Mutating a minibinder against a tyrosine recombinase domain

The target, a Tyr recombinase domain-containing protein from Enterobacterales: MKQRLYLTRQEVSVLARATFGSKNGLRDYCMLLLCYLHGFRTSELTGLKLSDLDLSGGRLSISRLKNGFSTVHPLHVQARKALDVWLNIRNQLVIDNDNQWLFVSRKGGRISRQRFYMICKEYGRMAGLPFDVHPHMLRHACGYELAEQGMDTRLIQDYLGHRNIRHTVHYTAGNAARFSRVWQDKDSCEVIF

The starting binder, 63 residues long: MKTKEEYAEGIVNYIRKQIREIKNDSLSPEDKKKKLKTLILFLELLKSNDDIFEEVLERVKKQ

Here is the predicted structure of the unmutated complex.
Amino acid sequence: MKQRLYLTRQEVSVLARATFGSKNGLRDYCMLLLCYLHGFRTSELTGLKLSDLDLSGGRLSISRLKNGFSTVHPLHVQARKALDVWLNIRNQLVIDNDNQWLFVSRKGGRISRQRFYMICKEYGRMAGLPFDVHPHMLRHACGYELAEQGMDTRLIQDYLGHRNIRHTVHYTAGNAARFSRVWQDKDSCEVIF
Amino acid sequence: MKTKEEYAEGIVNYIRKQIREIKNDSLSPEDKKKKLKTLILFLELLKSNDDIFEEVLERVKKQ
């Protein structure tokens, strides 16, 4: 009851903006934004490669190695803009053209899962949020936001890569917004009684 | 939670730091060009996001 399960959209915005001005802030902004907009698990985010991006086609491949299922998302416009910034910086940091990792440290090594856990915690504190931020909160925030936009449970399940729909039902069960289109056309506010 | 003004202040400090670094005579012209490109891309990202851009712009103009 006291433990936070997810971030609201406003809390995600506050968290992401807390990265501005920090040493690796533009990289970290991109990591946080991708995690939220595309619903990455920590291992999926830190394991992204440059080849997972199709910038010209506006697509993002999400490999789910342990589950054997991959998904392809249309790349969110804001995620694309953040990637444009980060890739420009990355190209200045990485001299070795063989480095395939999307997110790297200043030494060129892959960002670890533990490092991303600390990144979330540190920016949560910097943002003034009254709780520790964990990466799964961003993925849950994605699920709840999609449900708020009225997407059905199956679509959310596919987007997030849940194998068990029970994990997705929590996002939709209490969301009145998903019913907004049940009475189409002129029925939006009228009740048949 | 940080206020809109607190975020704007941090962003202005970041922008001023980047401008100061771009003016650093020890940087090669190529490095200055890369840093300038990063700053421009960041400003476009910031401009597309919300009302914070206007607050930042006003503070930068003030010097």

The binder's first helix lies against target Val14, Arg17 and the loop bearing Phe20. Its second helix covers target Leu26, Tyr29 and a helical stretch from Lys81 to Gln92. All structures and binding outcomes here are computed predictions, not measurements. Each candidate mutates the parent, the best binder so far, and is judged against it.

Candidate 1. The mutation is lysine 2 to methionine, in the binder's opening loop, where the lysine hydrogen-bonds to the backbones of target Met126 and Ala127. Predicted affinity increases, and this becomes the parent. Met2 loses the Met126 bond, keeps the other and rests against target Arg17, Ala18 and Ala127, while binder Tyr7 trades target Val14 and Ala18 for Phe20. An uncharged side chain probably sits more comfortably beside the arginine and alanines.

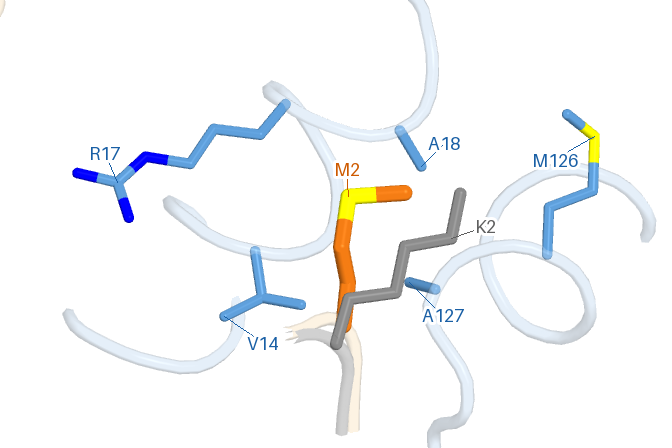
Lysine 2 to methionine, with the old side chain gray, the new one orange, and target residues including Arg17, Ala18 and Ala127 blue. These views use one predicted model apiece and draw its polar contacts as dashes; the text counts only contacts that most of the models share.

Candidate 2. This combines tyrosine 7 to phenylalanine, glutamate 44 to asparagine, serine 48 to valine and aspartate 51 to glutamate. Tyr7, in helix 1, meets target Arg17 and Phe20; Ser48, in helix 2, meets target Lys81; the others have no lasting contact. The result is a better predicted binder, and all four mutations carry forward. Phe7 adds target Phe193, Val48 nestles among target Gln78, Lys81, Val191 and Phe193, Asn44 grazes Lys81, and Glu51 stays clear. Added nonpolar contact plausibly helps, though no mutation can be credited alone.

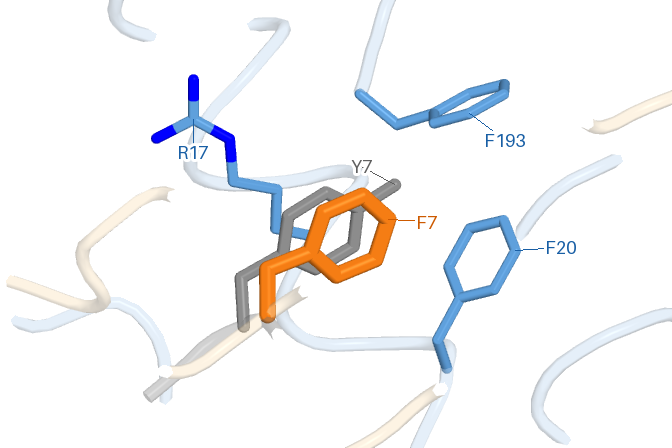
Tyrosine 7 to phenylalanine, with target Arg17, Phe20 and Phe193.

Candidate 3. Leucine 41 to histidine alters a helix 2 residue lying across target Asp84, Val85 and Asn88. Predicted affinity falls sharply. The binder can no longer be placed reliably, perhaps because a polar ring fits poorly against Val85.

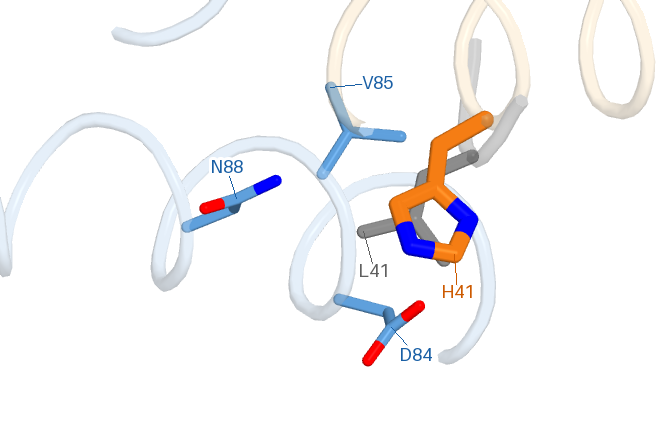
Leucine 41 to histidine, with target Asp84, Val85 and Asn88.

Candidate 4. Arginine 16 to leucine, outside the interface in helix 1, accompanies leucine 41 to alanine, opposite target Asp84, Val85 and Asn88. The pair is computed to be strongly unfavorable. Ala41 no longer reaches Asn88, and binder Thr38 loses its hydrogen bond to that residue. Alanine may leave too much space unfilled.

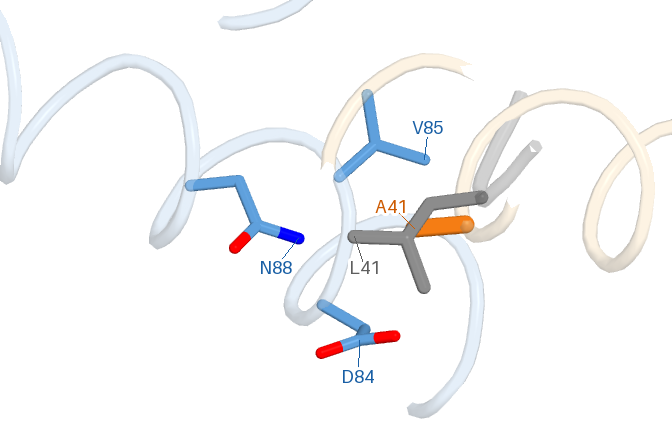
Leucine 41 to alanine, beside target Asp84, Val85 and Asn88.

Candidate 5. Here leucine 41 to methionine joins phenylalanine 42 to tryptophan. Leu41 covers target Val85 and its neighbors, while Phe42 contacts target Phe20 and Leu26. This is a much poorer predicted binder. Its bound position is uncertain, but as both replacements are hydrophobic, shape may matter as much as greasiness.

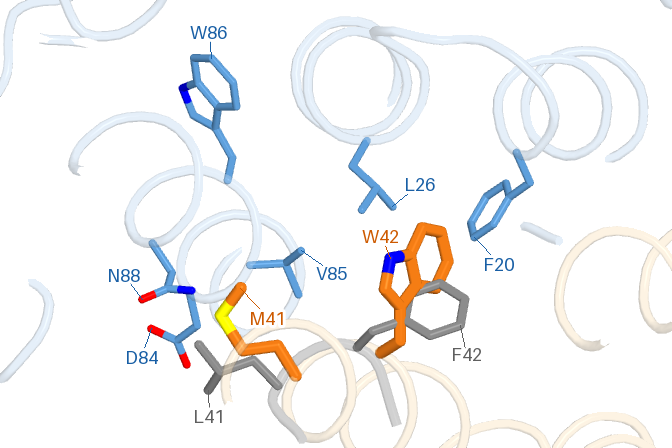
Leucine 41 to methionine and phenylalanine 42 to tryptophan, overlaid on the parent's pose near target Phe20, Leu26 and Val85.

Candidate 6. The mutations are threonine 3 to aspartate and leucine 45 to methionine. Thr3 brushes target Arg17; Leu45, in helix 2, sits among target Tyr29, Lys81, Ala82 and Val85. Predicted affinity decreases. Both new residues keep the same partners, so the contacts do not explain the loss.

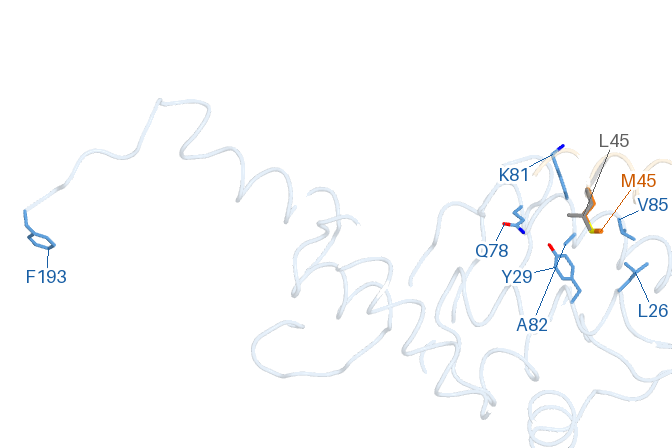
Leucine 45 to methionine, among target Tyr29, Lys81, Ala82 and Val85.

Candidate 7. This makes methionine 2 to glutamine, lysine 4 to glutamate, phenylalanine 7 to threonine and phenylalanine 42 to methionine. The first three adjoin target Arg17, whose charge Lys4 shares. Phe7 also touches target Phe20 and Phe193, and Phe42 touches target Phe20 and Leu26. The set is predicted to be highly deleterious. No dependable complex emerges; losing the rings around Phe20 may outweigh any relief of charge repulsion.

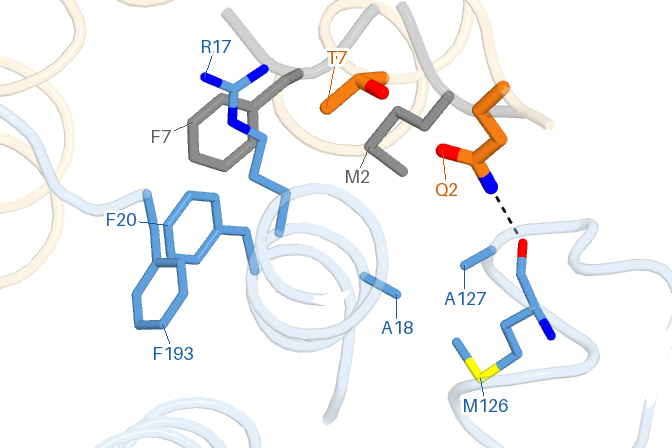
Methionine 2 to glutamine and phenylalanine 7 to threonine, with target Arg17, Phe20 and Phe193.

Candidate 8. Leucine 36 to isoleucine, leucine 41 to alanine, valine 48 to serine and asparagine 49 to serine come together. Leu36 has no stable partner, Leu41 spans target Asp84, Val85 and Asn88, and Val48 and Asn49 engage the target's tail around Val191. Predicted affinity falls steeply. Binder Ala41 and Thr38 again lose their links to Asn88, and the serines only skim the surface. Looser packing at both spots is a likely cause.

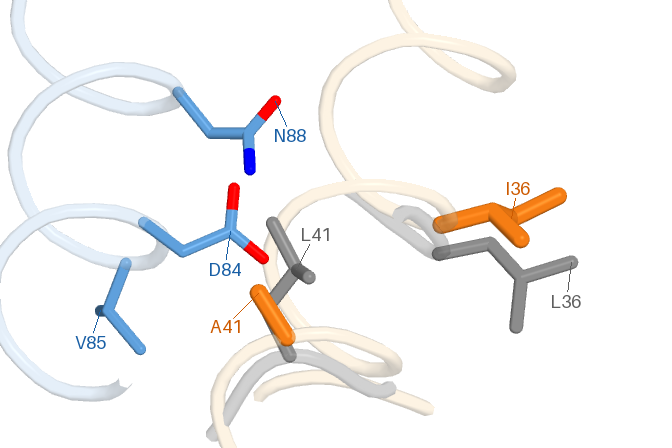
Leucine 41 to alanine and leucine 36 to isoleucine, with target Asp84, Val85 and Asn88.

Candidate 9. Asparagine 49 to serine now appears alone, in the loop after helix 2, where the asparagine touches target Val191. It is predicted to be neutral, and the parent stays. Ser49 contacts target Val191 and Phe193. This tolerance suggests that the other mutations drive the loss in candidate 8.

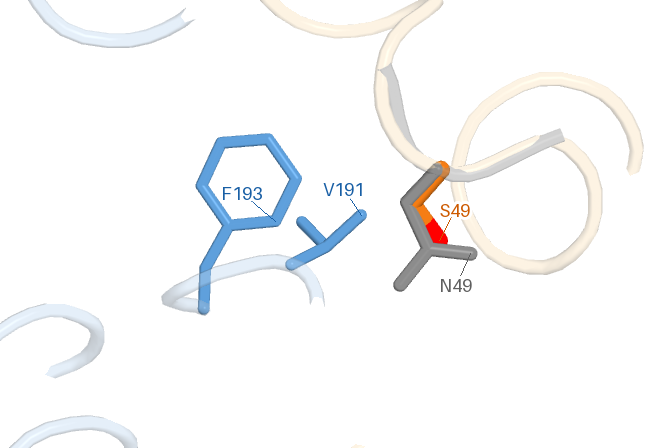
Asparagine 49 to serine, with target Val191 and Phe193.

Candidate 10. Leucine 45 to phenylalanine changes the residue seated among target Tyr29, Lys81, Ala82 and Val85. The mutation is computed to be unfavorable. The ring gains target Phe20 and Phe193 but gives up Val85, suggesting that leucine's branched shape suits this space better despite its shorter reach.

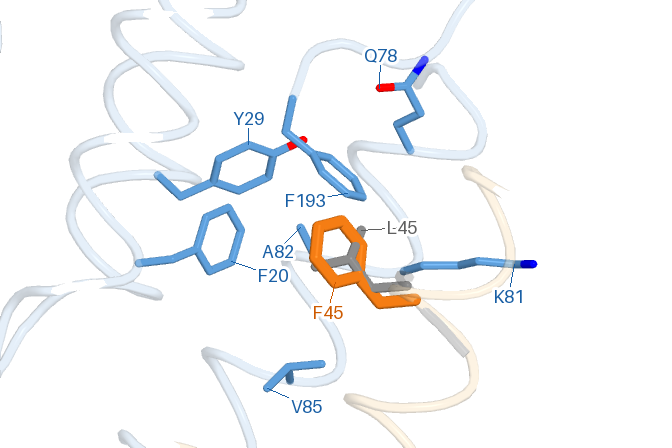
Leucine 45 to phenylalanine, with target Phe20, Tyr29, Val85 and Phe193.

Candidate 11. Helix 1 receives phenylalanine 7 to leucine and tyrosine 14 to leucine. Phe7 contacts target Arg17, Phe20 and Phe193, while Tyr14 just reaches target Leu26. The candidate is a poorer predicted binder. Leu7 retains only Arg17, which binder Met2 stops leaning against, and Leu14 grazes Phe20. Lost aromatic contact at position 7 may be responsible.

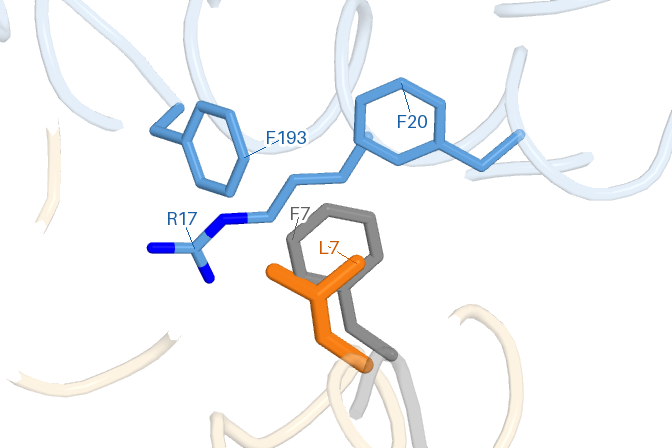
Phenylalanine 7 to leucine, with target Arg17, Phe20 and Phe193.

Candidate 12. Phenylalanine 7 to tyrosine is paired with isoleucine 52 to phenylalanine. Phe7 lies against target Arg17, Phe20 and Phe193, the last of which Ile52 brushes from helix 3. Predicted affinity decreases. Tyr7 keeps the same partners, whereas Phe52 has no persistent contact. Either the added hydroxyl or the bulk at 52 could be costly; the contacts do not settle it.

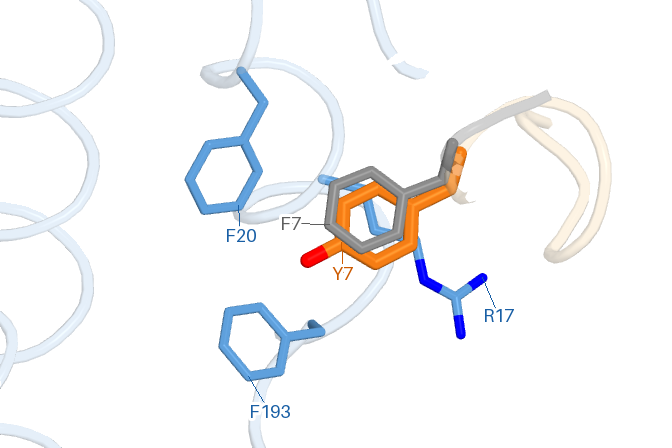
Phenylalanine 7 to tyrosine, beside target Arg17, Phe20 and Phe193.

Candidate 13. Methionine 1 to histidine and lysine 37 to leucine replace residues touching target Val14 and Asn88, respectively. Together they are predicted to be severely deleterious. The modeled placement is too uncertain to explain why, although one mutation makes a nonpolar contact more polar and the other does the reverse.

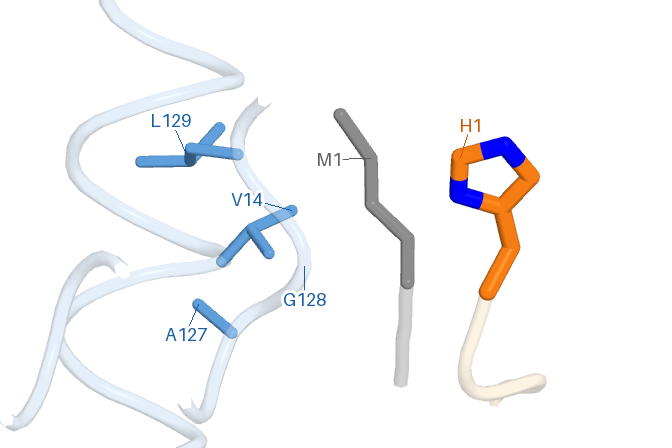
Methionine 1 to histidine, overlaid on the parent's pose near target Val14 and Leu129.

Candidate 14. Helix 2 takes phenylalanine 42 to leucine, leucine 45 to glutamate, leucine 46 to isoleucine and valine 48 to threonine. Between them, the original residues cover target Phe20, Leu26, Tyr29, Val85, Val191 and Phe193. Predicted affinity falls a long way, and no trustworthy arrangement is found. Burying a charge at 45 is a plausible cause, though it is not tested alone.

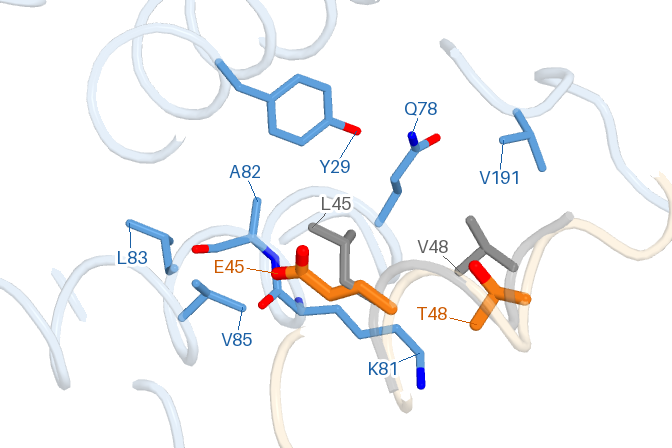
Leucine 45 to glutamate and valine 48 to threonine, overlaid on the parent's pose near target Tyr29, Lys81 and Val191.

Candidate 15. The mutations are tyrosine 14 to histidine, leucine 41 to phenylalanine, leucine 45 to alanine and leucine 46 to valine. Tyr14 skims target Leu26, Leu41 and Leu45 flank target Val85, and Leu46 meets target Phe193. This is a far poorer predicted binder, with an unresolved binding position. Redistributing bulk along helix 2 probably spoils its fit.

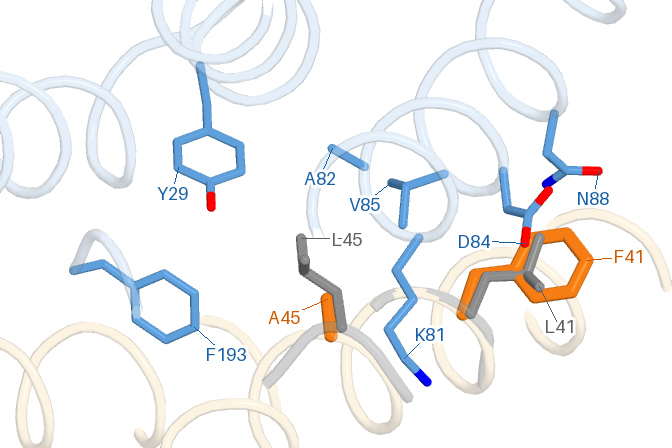
Leucine 45 to alanine and leucine 41 to phenylalanine, overlaid on the parent's pose near target Tyr29, Val85 and Asn88.

Candidate 16. Leucine 41 to valine is the sole mutation, facing target Asp84, Val85 and Asn88. It is computed to be very unfavorable. The complex cannot be modeled with confidence. Valine is hydrophobic too, but it is shorter and branches next to the backbone, which may compromise both reach and helix stability.

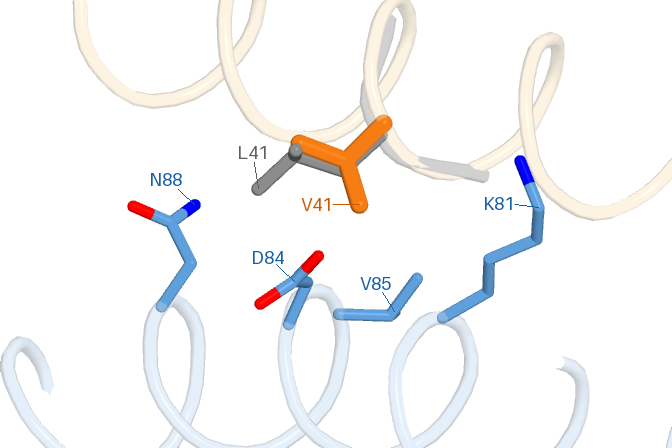
Leucine 41 to valine, overlaid on the parent's pose near target Asp84, Val85 and Asn88.

Candidate 17. Glycine 10 to lysine, in helix 1, accompanies lysine 34 to asparagine, in helix 2. Gly10 has no regular partner, and Lys34 rests against target Gln92. Predicted affinity rises, and both mutations are kept. Lys10 hydrogen-bonds to the backbone of target Phe20, while Asn34 keeps the Gln92 contact and bonds through its own backbone to target Asn88. These bonds may outweigh the loss of binder Met2's packing against target Arg17 and binder Thr38's bond to Gln92, but neither mutation is isolated.

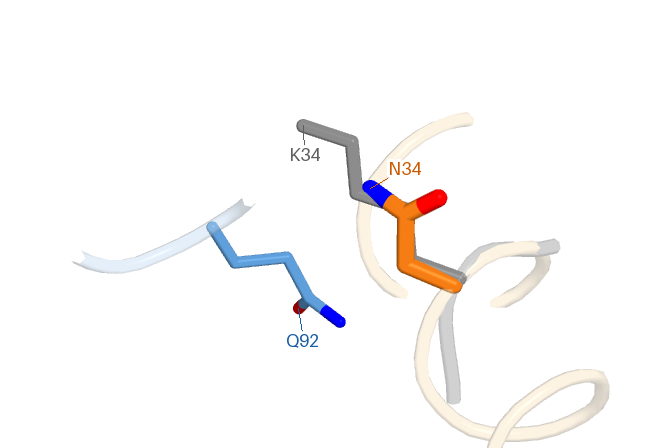
Lysine 34 to asparagine, with target Gln92.

Candidate 17 is the best overall, a far better predicted binder than the starting design, with a confidently modeled interface. It carries the new residues Met2, Phe7, Lys10, Asn34, Asn44, Val48 and Glu51.

Its sequence: MMTKEEFAEKIVNYIRKQIREIKNDSLSPEDKKNKLKTLILFLNLLKVNDEIFEEVLERVKKQ

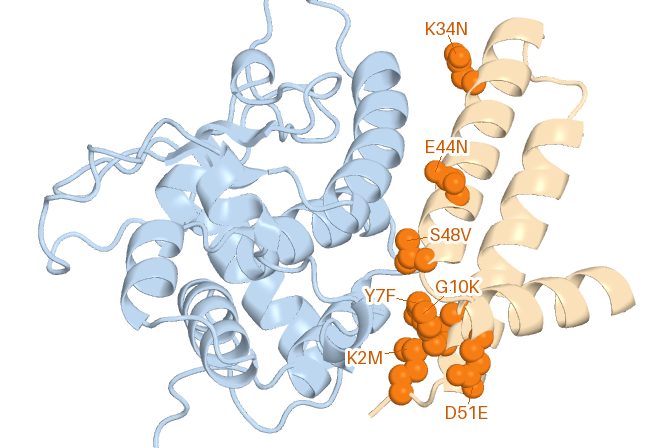
The final complex, with the target pale blue, the binder pale orange, and side chains that differ from the start as orange spheres.

The predictions favor a closely fitted hydrophobic face on binder helix 2. Leucine is preferred at 41, across target Val85, and at 45, beside target Tyr29; single mutations support both choices. Evidence from combined mutations points to phenylalanines at binder positions 7 and 42 around target Phe20, and valine at 48 against target Val191 and Phe193.

At the edges, the predictions favor methionine over lysine at binder position 2, and the best model has hydrogen bonds from Lys10 to target Phe20, from Asn34 and Thr38 to target Asn88, and from Asn44 to target Lys81. Binder position 49 accepts asparagine or serine. The models argue against shortening Leu41 or making it polar, enlarging Leu45, stripping the aromatic rings, or replacing Met1 and Lys37 with histidine and leucine. Within the core, even exchanging one hydrophobic residue for another can lower predicted affinity.